A methionine in a loop just past one of the target's helices is the landmark of this site, and the starting nanobody gathers aromatic and small nonpolar side chains around it. The target is a gene transfer agent family protein from Methylocystaceae.

Target sequence: MPQTCIHADLAGRRRKFELRLGEIGELERLCNAGIGAIYMRLVSMQWRNDDIRETIRLGLMGGGASEPDATMVVMRYIDPEPKGRHLALAASILSACIEGAPEGNAEGEGPKSDASETSPPSTKSAAPSA

Starting nanobody: QVQLQESGGGLVQAGGSLRLSCAASGRTDSIKSVGWFRQAPGTEREFVAAILWSTEETYYADSVKGRFTISIDKAKNTVYLQMNSLKPEDTAVYYCAALASDRSGLFPFYWGQGTQVTVSS

Co-folded model of the target and the binder:
Amino acid sequence: MPQTCIHADLAGRRRKFELRLGEIGELERLCNAGIGAIYMRLVSMQWRNDDIRETIRLGLMGGGASEPDATMVVMRYIDPEPKGRHLALAASILSACIEGAPEGNAEGEGPKSDASETSPPSTKSAAPSA
Amino acid sequence: QVQLQESGGGLVQAGGSLRLSCAASGRTDSIKSVGWFRQAPGTEREFVAAILWSTEETYYADSVKGRFTISIDKAKNTVYLQMNSLKPEDTAVYYCAALASDRSGLFPFYWGQGTQVTVSS
Repeated sequence: MPQTCIHADLAGRRRKFELRLGEIGELERLCNAGIGAIYMRLVSMQWRNDDIRETIRLGLMGGGASEPDATMVVMRYIDPEPKGRHLALAASILSACIEGAPEGNAEGEGPKSDASETSPPSTKSAAPSA
Repeated sequence: QVQLQESGGGLVQAGGSLRLSCAASGRTDSIKSVGWFRQAPGTEREFVAAILWSTEETYYADSVKGRFTISIDKAKNTVYLQMNSLKPEDTAVYYCAALASDRSGLFPFYWGQGTQVTVSS
């Protein structure tokens, strides 16, 4: 069975992310859209700030972080950075929720890769630098 | 992983046209979407257009709607940006970017190296 959580590096620490029923409801309220629409905004490169920020914050909470800890991680490591740098993480969290996550790295098997990076040309803009 | 190569940039007079190409290679079956972005000196990189790989639905920045058309040739794994009615403000380095799943199910961006478009008045 595909799993609904992912593990990924954020700010030099491997963390668990998951959107459970409660986090889904809150995400949809905060983003004023269903999770399918939020996901489509991410993959179509039409994201809003909260599509990325709140997916990561609520994903941390569903992965076991307390609300204050998730908020601090986002305030410290997401909010000061161009949001496109974190598009990949947000899309991955939603994809696991909507489609399920593979259990491995080849046809659904294998160890996790170093997949927490984006490598756009250097910009500090609000443009989707990812 | 995915590798992207842009081509088709150049110098053109205002009102003219150019067609950019973005050829994808590698794990192209993992691509969810491809977008074009542009960056002029001293400005932030900005979104231009995107296309979903599977459905071919298209999205455009307001500044290019009606002038630019993004399209895909899946047989050649190539995404095109047809740029018509070019204006001096379209002058920029144009980058293609692909959002694609990796082997662990994460979604990194893959970027091309960029191609210069210069529109003279």

Positions are counted sequentially along each chain, not by an antibody numbering scheme. All structures here are computed, and each outcome reflects a prediction about the interface rather than a measured affinity.

The methionine is the target's M45, met by the binder's F37, F47, A50 and F109. The binder's CDR2 lies against the neighbouring target residues V43, S44 and Q46, while F107 in CDR3 rests on the target helix bearing A91, S92 and S95. Every substitution is made in the binder, on the best design so far.

The first variant combines K to H at position 32 with R to H at position 103, and predicted binding is greatly reduced. In CDR1, K32 had formed a salt bridge with the target's E99, whereas R103 in CDR3 only grazed the target's N105. The variant has no reliable pose. A shorter, mostly neutral histidine would replace that salt bridge poorly, but the two substitutions cannot be separated.

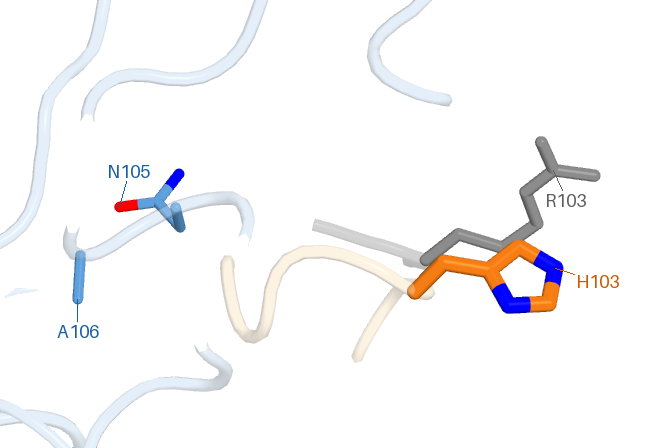
R to H at position 103 near target N105 and A106, with the old side chain gray, the new one orange and target residues blue. Each close-up shows one of several predicted models, with close polar atoms joined by dashes; only those that persist from model to model count as bonds in the text.

With Y to S at position 59, predicted affinity decreases sharply. This CDR2 tyrosine lay against the target's S44 and Q46, on either side of M45, and with serine the model cannot place the binder confidently. The ring probably supplies a broad surface that a small hydroxyl side chain cannot.

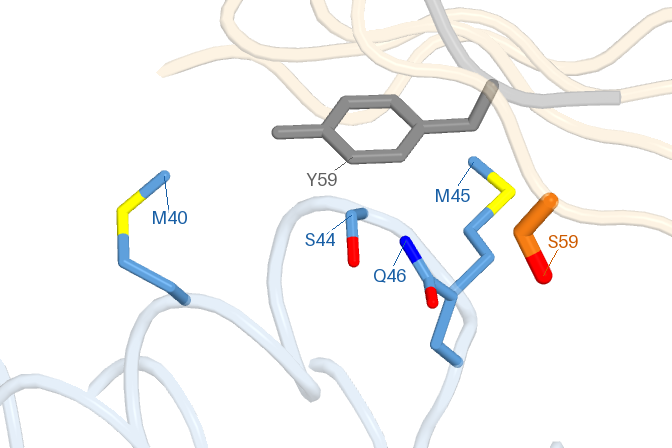
Y to S at position 59, with target M40, S44, M45 and Q46.

Pairing R to A at position 103 with F to L at position 109 improves predicted binding. The pose shifts, and A103 brushes the target's P102 instead of N105. Where F109 pressed on the target's M45 and L87, leucine touches them only lightly, along with A88 and A115. These lighter contacts do not explain the gain, though smaller side chains may let CDR3 settle better. Both substitutions are carried forward.

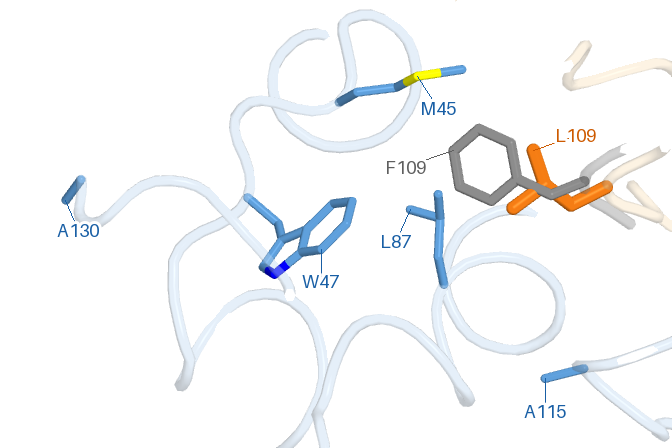
F to L at position 109, with target M45, W47, L87, A115 and A130.

D to N at position 102 leaves predicted binding essentially unchanged. The CDR3 aspartate had no consistent partner, and asparagine merely skims the target's S113, so the charge appears to matter little here. Aspartate stays.

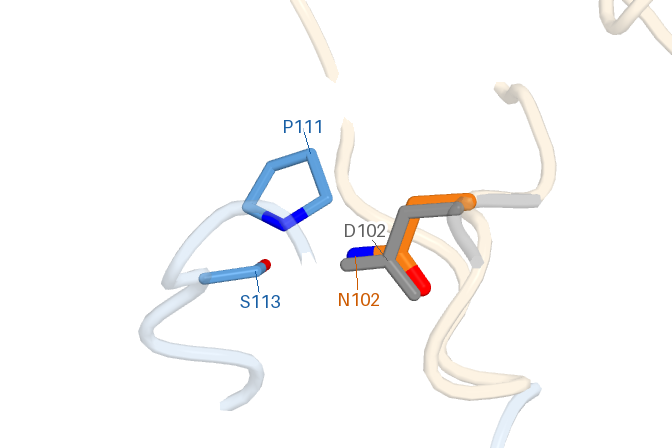
D to N at position 102, with target P111 and S113.

After L to Y at position 99, the modelled interaction gets weaker. This CDR3 leucine sat against the target's V43 and L87. Tyrosine keeps both and also reaches L42, M45 and A91, so touching more of the target is not enough. A rigid ring with a polar tip may fit this nonpolar patch less comfortably, and leucine is retained.

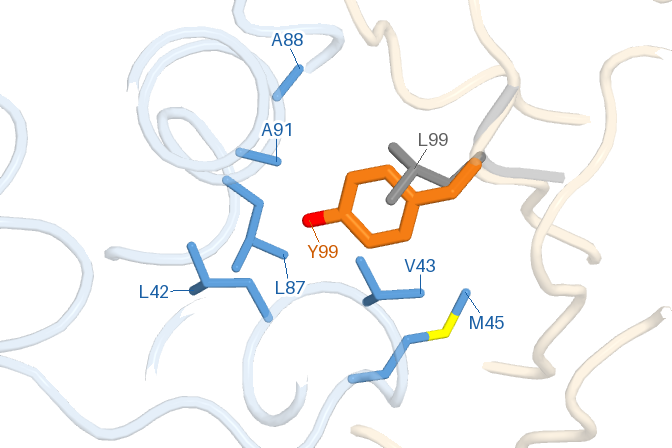
L to Y at position 99, with target L42, V43, M45, L87, A88 and A91.

L to F at position 52, together with Y to S at position 59, gives a large predicted loss. These CDR2 residues had covered the target's V43, S44 and Q46, and no dependable pose remains. Since serine at 59 does similar damage alone, this says little about phenylalanine at 52.

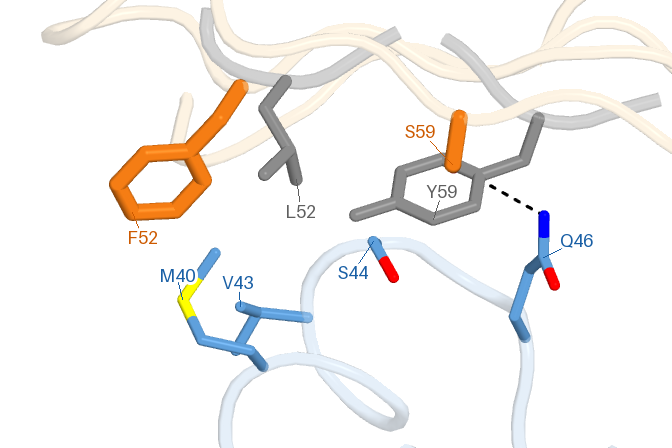
L to F at position 52 and Y to S at position 59, with target M40, V43, S44 and Q46.

Combining S to P at position 33 with L to I at position 52 is predicted to impair binding severely. The binder's S33, in CDR1, had nestled against the target's V43 and hydrogen-bonded to its backbone, with L52 resting on V43 and S44. The variant's placement is uncertain. Proline cannot donate a hydrogen bond and isoleucine branches closer to the backbone, so either could disturb this fit.

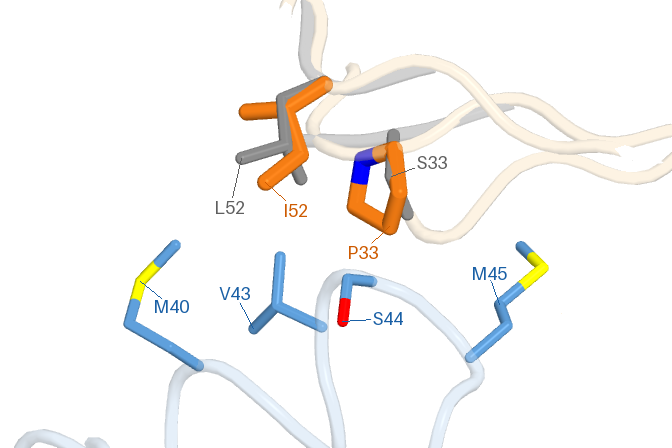
S to P at position 33 and L to I at position 52, laid onto the earlier design's pose beside target M40, V43, S44 and M45.

The next variant carries L to S at position 99 and G to Y at position 105, and predicted affinity falls steeply. No convincing pose emerges. Serine would give up leucine's nonpolar contact with the target's V43 and L87, while tyrosine adds bulk where CDR3 passed lightly by the target's S92 and P102. Either or both could be responsible.

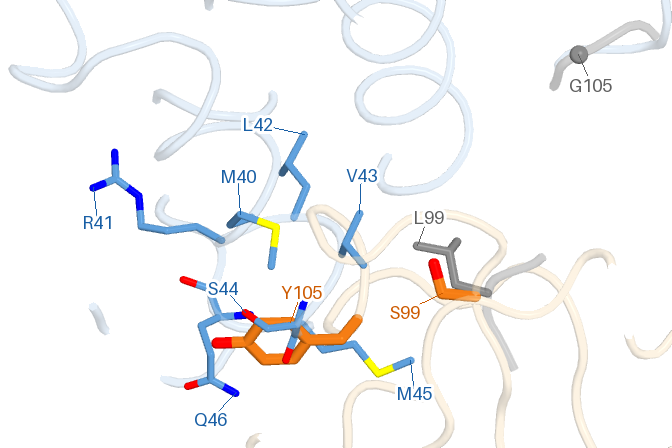
L to S at position 99 and G to Y at position 105, laid onto the earlier design's pose beside the target segment from M40 to Q46.

With S to E at position 33 and A to P at position 97, the modelled interaction becomes far weaker. S33 had bonded to the target's V43 backbone, and A97, at the base of CDR3, just reached the target's M45. The model settles on no clear arrangement. Glutamate may be too long and charged for the serine's niche, and proline could distort the strand leading into CDR3.

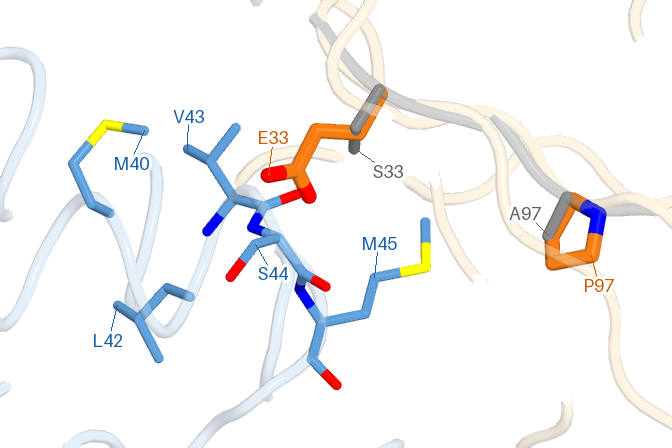
S to E at position 33 and A to P at position 97, laid onto the earlier design's pose beside target M40, V43 and M45.

S to Y at position 33 plus F to A at position 107 greatly reduces predicted binding. F107 had laid its ring on the target's A91 and S95 and made a backbone hydrogen bond to S92. Alanine removes that ring, while tyrosine may crowd the target's V43. With no trustworthy pose and both changed together, their shares are unknown.

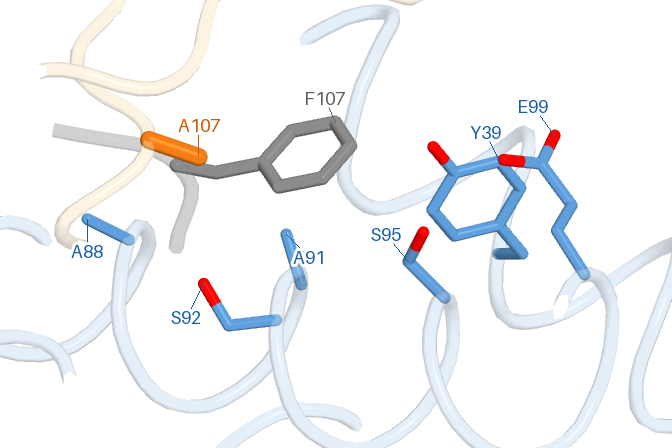
F to A at position 107, with target Y39, A88, A91, S92, S95 and E99.

A large predicted loss follows D to M at position 102 with P to W at position 108. In CDR3, D102 had no steady contact and P108 only glanced off the target's A88; the variant cannot be placed with confidence. Because position 102 tolerated asparagine, a bulky tryptophan beside the target helix is the likelier cause, though it is not tested alone.

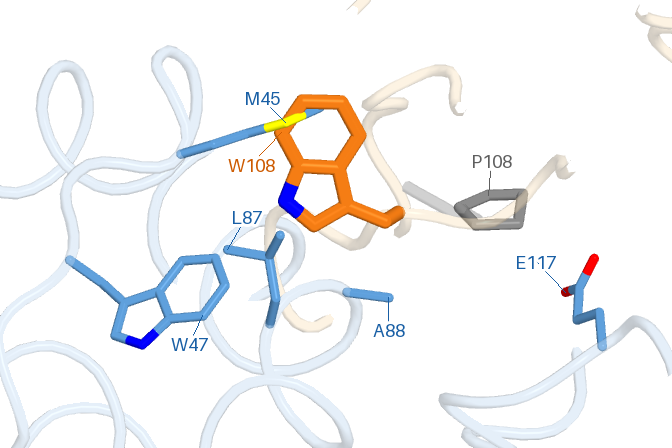
P to W at position 108, laid onto the earlier design's pose beside target M45, W47, L87, A88 and E117.

G to P at position 105 is predicted to impair binding heavily. Glycine made only faint contact with the target's S92 and P102, whereas proline sits against its P102 and N105 in a shifted pose. The closer contact does not help, perhaps because proline forbids a backbone shape that CDR3 needs. Glycine remains.

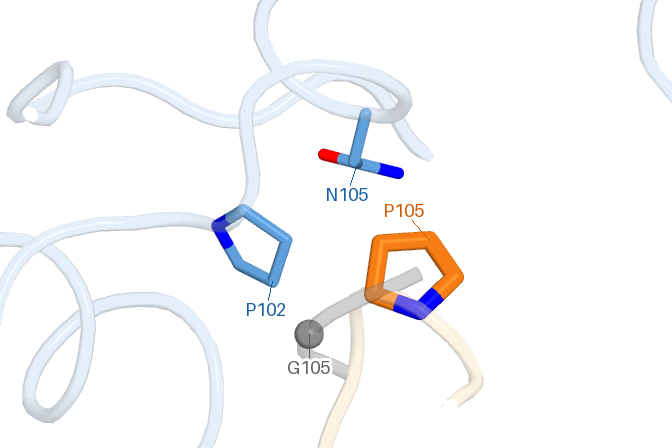
G to P at position 105, with target P102 and N105.

When S to K at position 101 joins S to Y at position 104, predicted affinity increases. S101 had no regular partner, but in the shifted pose lysine forms a salt bridge with the target's E99 and hydrogen bonds to S95 and the G100 backbone. Position 104 trades a backbone hydrogen bond to the target's N105 for light contact with its P102, N105 and E109. A long, positive side chain near an acidic residue is the more obvious explanation, though neither change is isolated. Both are kept.

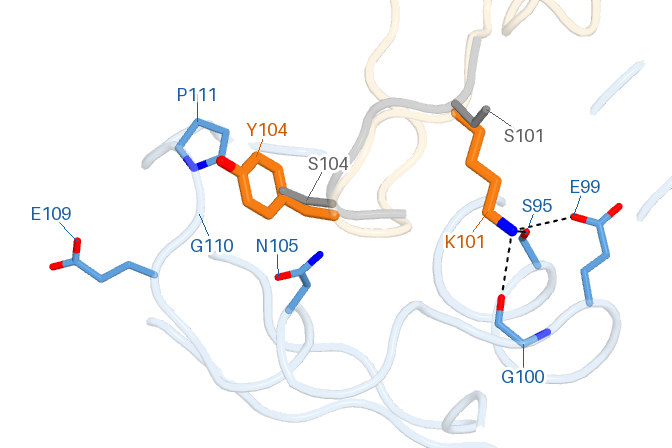
S to K at position 101 and S to Y at position 104, with target S95, E99, G100, N105, E109, G110 and P111.

P to A at position 108 brings a large predicted gain. Alanine itself only brushes the target's A88, as proline did, and now S116 too. The pose shifts, however: the binder's L99 and F107 come to rest on A88, and its K32 on the target's V43. Meanwhile S33 loses its packing against V43, and F107 its packing against S92. Removing proline's constraint plausibly lets the neighbours seat better, and alanine is carried forward.

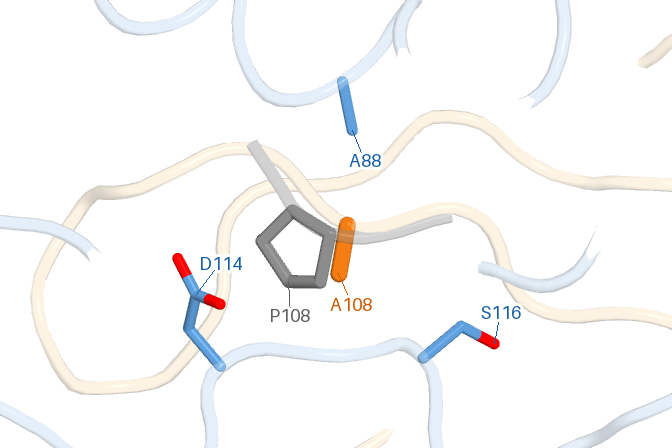
P to A at position 108, with target A88, D114 and S116.

Y to N at position 104 with G to H at position 105 leaves predicted binding about the same. Y104 had by now settled on the target's G110 and P111; asparagine instead lies against its E109 and hydrogen-bonds to that backbone. Histidine meets the target's P102 more fully than glycine did. As the pose shifts, the binder's L99 gains contact with the target's L87, and its framework R45 loses the target's P128. These exchanges may simply balance, and neither substitution is kept.

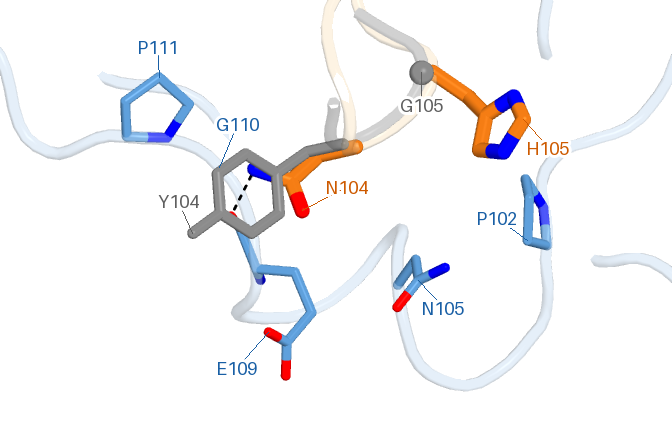
Y to N at position 104 and G to H at position 105, with target P102, N105, E109, G110 and P111.

The best design overall therefore differs from the start only in CDR3, with K101, A103, Y104, A108 and L109. Its interface is confidently modelled, and its predicted binding is greatly improved.

Final nanobody: QVQLQESGGGLVQAGGSLRLSCAASGRTDSIKSVGWFRQAPGTEREFVAAILWSTEETYYADSVKGRFTISIDKAKNTVYLQMNSLKPEDTAVYYCAALAKDAYGLFALYWGQGTQVTVSS

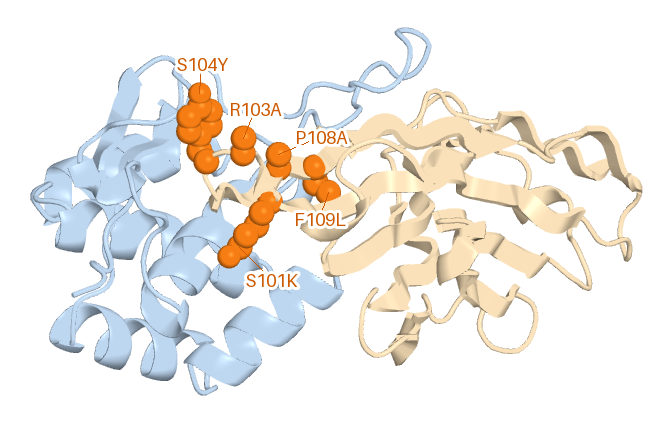
The whole final complex, with the target pale blue, the binder pale orange and side chains that differ from the start as orange spheres.

For this target, the predictions favor nonpolar cover over V43 and M45. The binder's F37, F47 and A50 surround the methionine, though they are never varied. Position 59 prefers tyrosine to serine across the target's S44 and Q46, and position 99 prefers leucine to tyrosine against V43. The binder's S33, bonded to the V43 backbone, L52 beside it, and F107 on the target's A88 and A91 look worth preserving, although they are only changed in pairs.

Within CDR3, the predictions favor lysine at 101 facing the target's E99, leucine at 109 beside its L87 and, most clearly, alanine at 108. Positions 102 and 104 appear more forgiving, and 105 accepts histidine alongside N104. They argue against proline at 105 or 108 and, less certainly, against bulk at 33 or 108: extra contact seems useful only when the loop can still seat its nonpolar side chains.